# Side-chain replacements in a minibinder against an Agaricomycetes LCCL domain-containing protein

The binder covered a largely hydrophobic helix of the target, an LCCL domain-containing protein from Agaricomycetes, along with neighbouring loops and strands. Its two helices lay against that helix and the loops, while its N-terminal tail reached toward the strands. All structures and binding effects here are computed estimates that would need confirming by experiment.

Target sequence: MAAPQTMNTLNISGKYVMNKTLSDDSDDILRLQGVGWLIRKTIRITTLHLYCKHYVSETVEHIDVDQTLNGIKGTAENRTFDWTERLDYDYVFGATVCKSKRIRIDELENEFLKTGWLEDTKEHGGLFTVEYSDTEKSGKTWIAEQVWGFEEVNGERRHTRRIAFSGPKEEKLHTRLVYDYHGPL

The 64-residue starting binder, which served as the first lead: GLILYPPPANREDRREMAELMAGLVADAEANADPGSEADQREVRRARRELREWIELHEEVNRRE

The two are predicted to dock like this:
Amino acid sequence: MAAPQTMNTLNISGKYVMNKTLSDDSDDILRLQGVGWLIRKTIRITTLHLYCKHYVSETVEHIDVDQTLNGIKGTAENRTFDWTERLDYDYVFGATVCKSKRIRIDELENEFLKTGWLEDTKEHGGLFTVEYSDTEKSGKTWIAEQVWGFEEVNGERRHTRRIAFSGPKEEKLHTRLVYDYHGPL
Amino acid sequence: GLILYPPPANREDRREMAELMAGLVADAEANADPGSEADQREVRRARRELREWIELHEEVNRRE
């Protein structure tokens, strides 16, 4: 379902379902992140729901995301958009470092991350996240940059996430994920 | 998980994911041609990965 015309990057709160037909395949990115074949196949056949809560608390912009795969609840991903490093650990990705901020689209250097945004995303900025493996603790080497915003996809307004990924042998991959809006939380 | 997969959040969800994965391994076993080395490698890989998931999962559960 298309996102409301009144929704923009100032508040992305809501329910979303990843649209697998409109999204690029992420299998190679996951493989280069060290995700095994069985987990990747599981992701391919399951439906990802996002439950996003976007708010400001004590002058800091927050986006908290709960996720499910076929109703199986995953760990929450709670981000602050103040460009401070947050350390995370999980048994799938190992140790990682993440930081996020709102960014003007014209400040982005990567052409894939700059492309496709609707005017309100350009006006209000994209939601930018950089995450990378902590190689010493995890034994993995990768970095992922993503921008979240709104694009027109097949004539309809969609929440999208564009990912520029660099793998351990300097592989460069670009993936666009497209989400259907499923109403308020 | 920045890219697509949030690890299951608690013991019950980890068990449900393991059951889903076991079903995928069973499908691979049922569909594999005994004479196809590629199919047999896929089955062995699937079994190994499920075992590794369960072992890791048991370690995580002990900490909860």

## I3F and E49V

Binder I3 touched target I29, Q33, A144 and I163, while binder E49 hydrogen-bonded to the backbone of target W37 and L38. Binding-wise, the mutant was predicted to be impaired, and it was dropped. F3 met only target F93, V49 lost the hydrogen bonds, and the pose shifted. Either replacement could have been responsible.

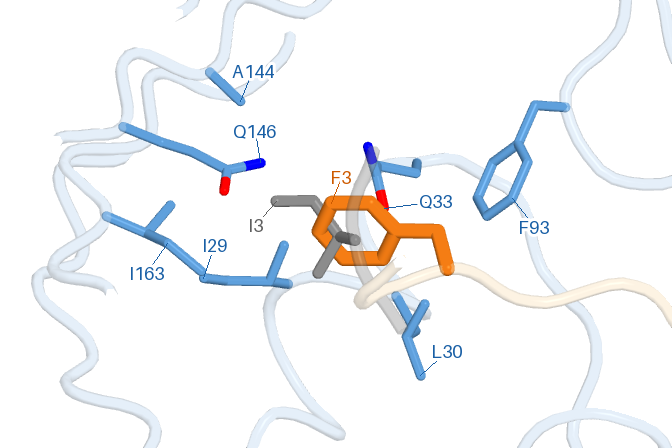
I3F, with the old side chain gray, the new one orange, and target residues including I29, F93 and I163 blue. Throughout, dashed lines are the polar contacts of just the one model drawn; the description keeps to bonds found in a majority of the models.

## R45T and E49L

In the binder's second helix, R45 rested on target W37, and E49 contacted target G36, W37 and L38. Of the two designs, the current lead was the better predicted binder and stayed. T45 made no steady contact, and L49 kept some packing but no hydrogen bonds. Both losses may have loosened the hold around target W37.

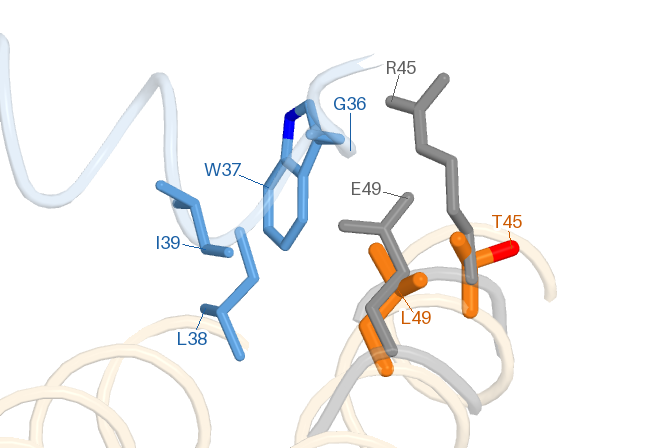
R45T and E49L beside target G36, W37, L38 and I39.

## W53F

Binder W53 lay against target I39 and Y91. The computed call was flat, so the lead stood. F53 only grazed the same pair, suggesting that the full bulk of tryptophan was unnecessary.

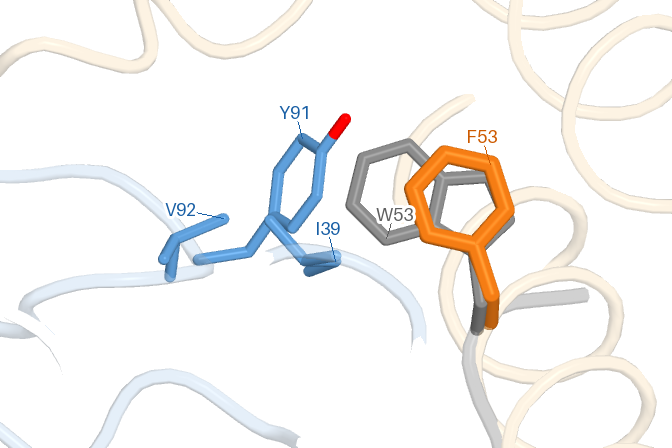
W53F with target I39, Y91 and V92.

## L24S and L50V

Binder L24, in the first helix, sat among target L38, K41, T42 and I45, and binder L50 touched target L38. The mutant was predicted to associate far less readily than the current lead and was discarded. S24 traded its packing for a hydrogen bond to target T42, while V50 still reached L38. Lost hydrophobic burial at position 24 was the likelier cause, though it was not tested alone.

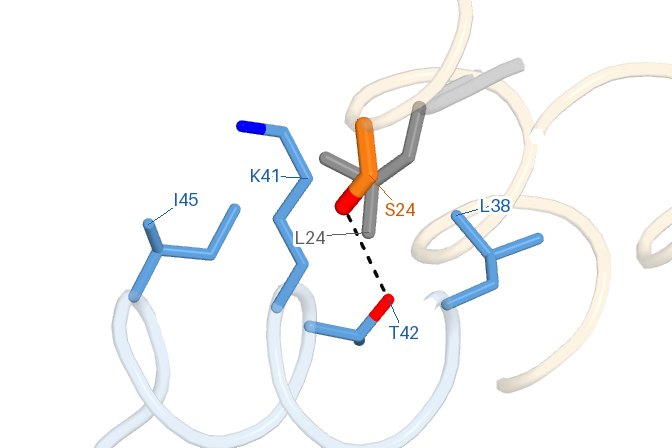
L24S with target L38, K41, T42 and I45.

## A28I

A28, in the binder's first helix, had no stable contact with the target. The mutant showed a large gain in predicted affinity and became the current lead. I28 brushed target W37 and K41. Elsewhere, binder D13 gained a hydrogen bond to the backbone of target K73, and binder M21 moved from target I39 to T42. The larger side chain may have extended the hydrophobic interface, but such light contact did not fully explain the gain.

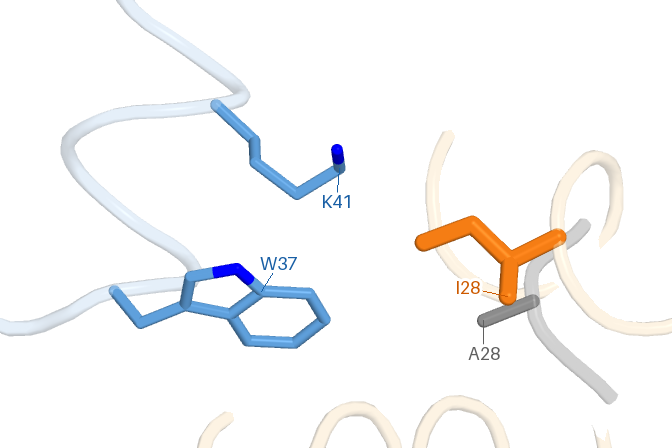
A28I with target W37 and K41.

## Y5A

Y5, in the binder's tail, touched target I43 and L69. Modelled binding was unchanged, and the replacement was not kept. A5 retained only the I43 contact, so the ring apparently contributed little.

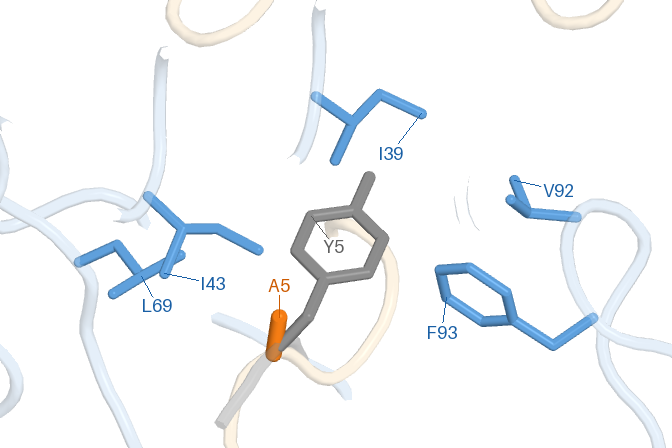
Y5A with target I39, I43, L69, V92 and F93.

## E49I

Binder E49 lay against target W37 and L38 and hydrogen-bonded to their backbone. Between mutant and current lead, the prediction favored the lead by a wide margin. I49 preserved the packing but lost the bonds. A carboxylate can cap exposed backbone amides at the start of a helix, which probably explains why isoleucine was a poor substitute. The valine and leucine mutants fitted that reading too.

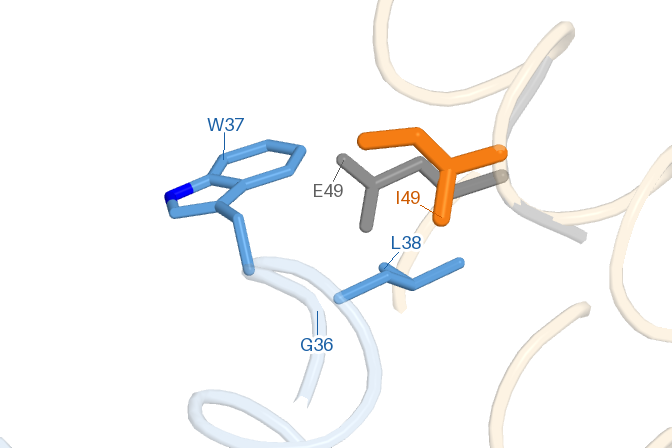
E49I with target G36, W37 and L38.

## A46L and L56Y

On the binder's second helix, A46 touched target W37 and L56 touched target Y91. The call was level predicted binding, leaving the lead in place. L46 additionally reached target L38 and K41, and Y56 stayed on Y91. Binder L24 lost target L38, however, so packing may simply have been redistributed.

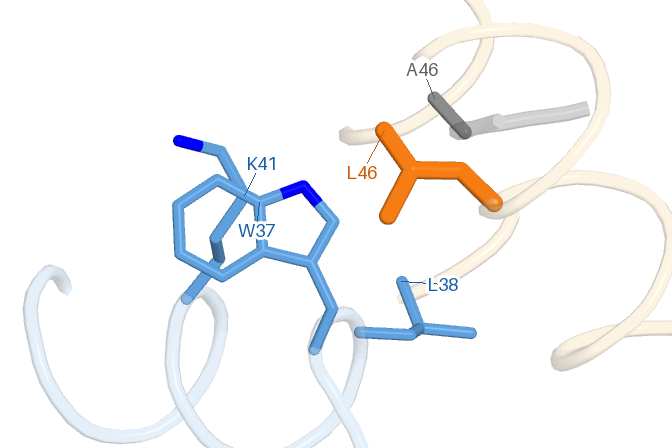
A46L with target W37, L38 and K41.

## E42V and L56K

Binder E42 leaned on target W37 and formed a salt bridge with target K41, while binder L56 met target Y91. The mutant was expected to associate about as readily as the current lead, which was retained. V42 and K56 both kept their aromatic partners. The salt bridge disappeared, suggesting it was dispensable.

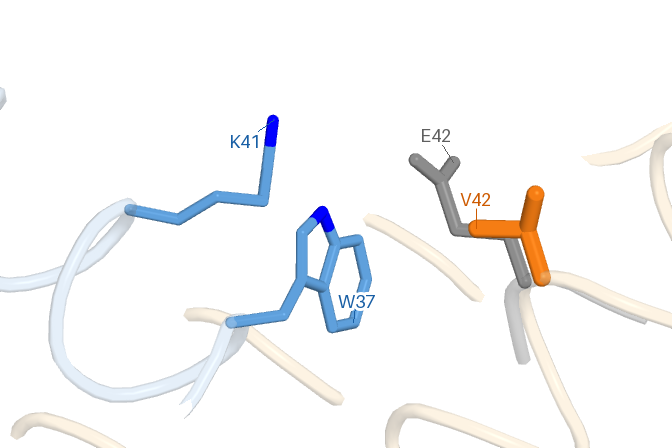
E42V with target W37 and K41.

## E42H

Binder E42, the partner of target W37 and K41, was next replaced alone. The mutant lost predicted affinity and was set aside. H42 lacked the salt bridge and only skimmed W37. Since the valine mutant had also lacked the bridge, poorer packing on W37 was the more plausible cause.

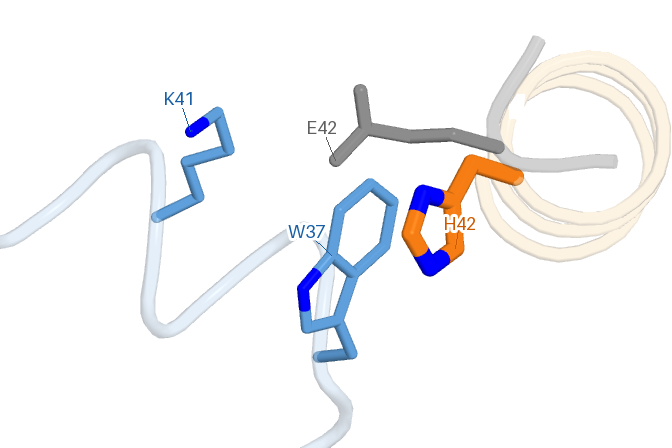
E42H with target W37 and K41.

## L2M and L50V

In the current lead, binder L2 touched target F93, and binder L50 lightly contacted target L38. Predicted binding was impaired, and neither replacement was kept. M2 added target Q33 and W142, with a backbone hydrogen bond to target E77, and V50 settled against L38. These contacts did not explain the decline. L50V had also appeared in an earlier weaker mutant, but never alone.

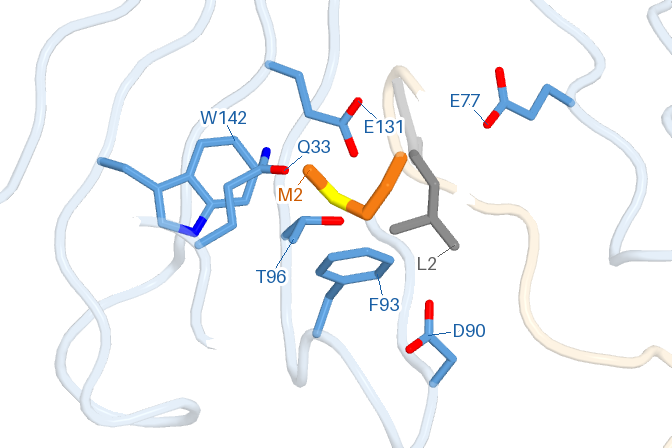
L2M with target Q33, E77, F93 and W142.

## P7R and E16R

Binder P7 touched target D90 and V92 and shared a backbone hydrogen bond with target T75. Binder E16 rested on target I72. Neither mutant nor lead emerged as the better predicted binder, so the lead remained. R7 kept the backbone bond and formed a salt bridge with D90, while R16 bonded to the backbone of target G71. The cost of desolvating and ordering the arginines may have offset these additions.

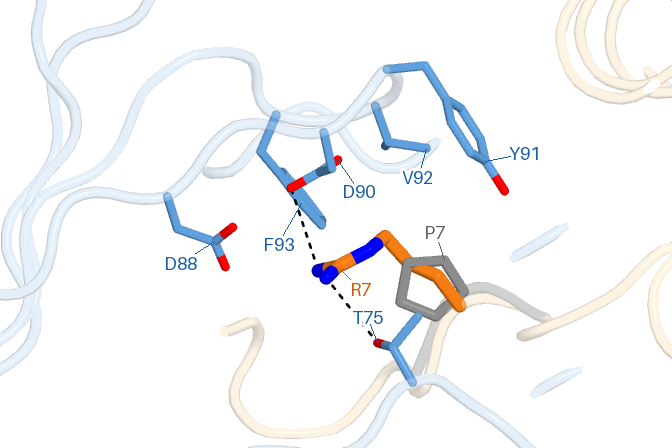
P7R with target T75, D90 and V92.

## L4S

Binder L4 nestled among target M18, S26, L30 and L177. The computed verdict was flat, and leucine stayed. S4 retained only M18. The contacts gave no clear reason for this tolerance, although new packing by binder Y5, P6 and P7 may have compensated.

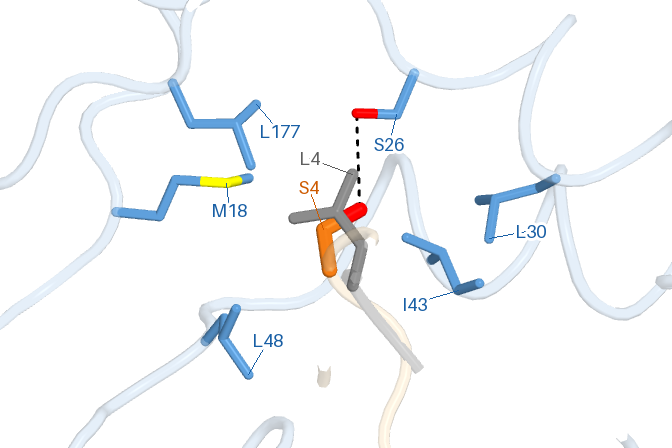
L4S with target M18, S26, L30 and L177.

## L2H and D13S

Binder L2 touched target F93, while binder D13 lay against target I72 and K73 and bonded to the K73 backbone. The mutant was predicted to associate more readily than the current lead and replaced it. H2 kept F93, added target E77, and hydrogen-bonded to target D90 and E131. S13 kept only the backbone bond, and binder I3 and L4 repacked. Histidine plausibly suited this acidic patch, but the two replacements were not separated.

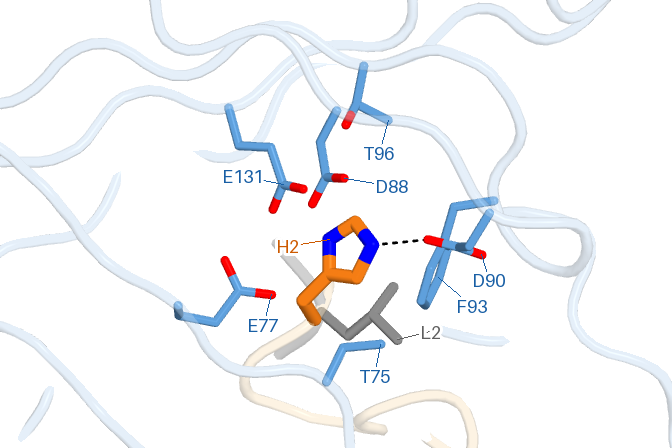
L2H with target E77, D90, F93 and E131.

## H2F and I3A

Binder H2 touched target E77 and F93 and bonded to target D90 and E131, while binder I3 now met target R79 and W148. Computed affinity was essentially unchanged, and the lead held. F2 lay against F93 and E131 with a backbone bond to E77, which A3 barely reached. The histidine's hydrogen bonds therefore seemed replaceable, at least in this pairing.

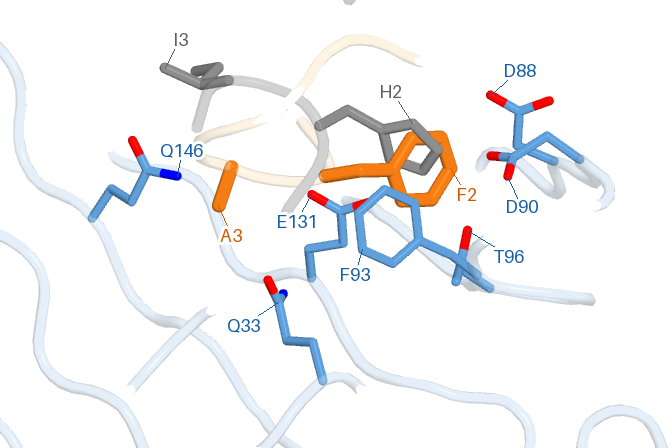
H2F and I3A with target Q33, D90, F93 and E131.

## The resulting design

The best design carried L2H, D13S and A28I, and was predicted to bind far better than the start.

Final sequence: GHILYPPPANRESRREMAELMAGLVADIEANADPGSEADQREVRRARRELREWIELHEEVNRRE

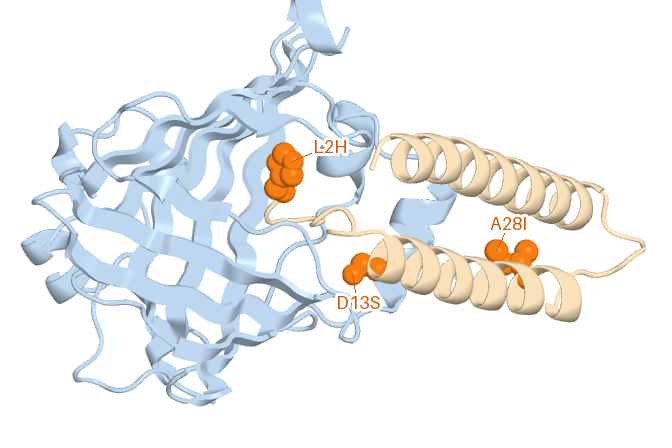
The whole final complex, with the target pale blue, the binder pale orange, and the L2H, D13S and A28I side chains as orange spheres.

## What this target wants from a binder

The predictions favored a firm hold on the target helix running from W37 to I45. The clearest preferences were binder E49, bonding to the backbone at the start of that helix, and isoleucine over alanine at binder position 28. Hydrophobic L24 probably supported this hold, and binder position 42 appeared to need packing against target W37 more than a charge.

Toward the binder's N-terminus, the predictions favored H2 together with S13, although phenylalanine at position 2 did about as well alongside A3. Smaller side chains were tolerated at binder positions 4, 5 and 53, while paired additions of bulk at 46 and 56, or of arginine at 7 and 16, brought no predicted benefit.

The modelled results argued against aliphatic replacements of binder E49, histidine at 42, and L50V combined with either L24S or L2M.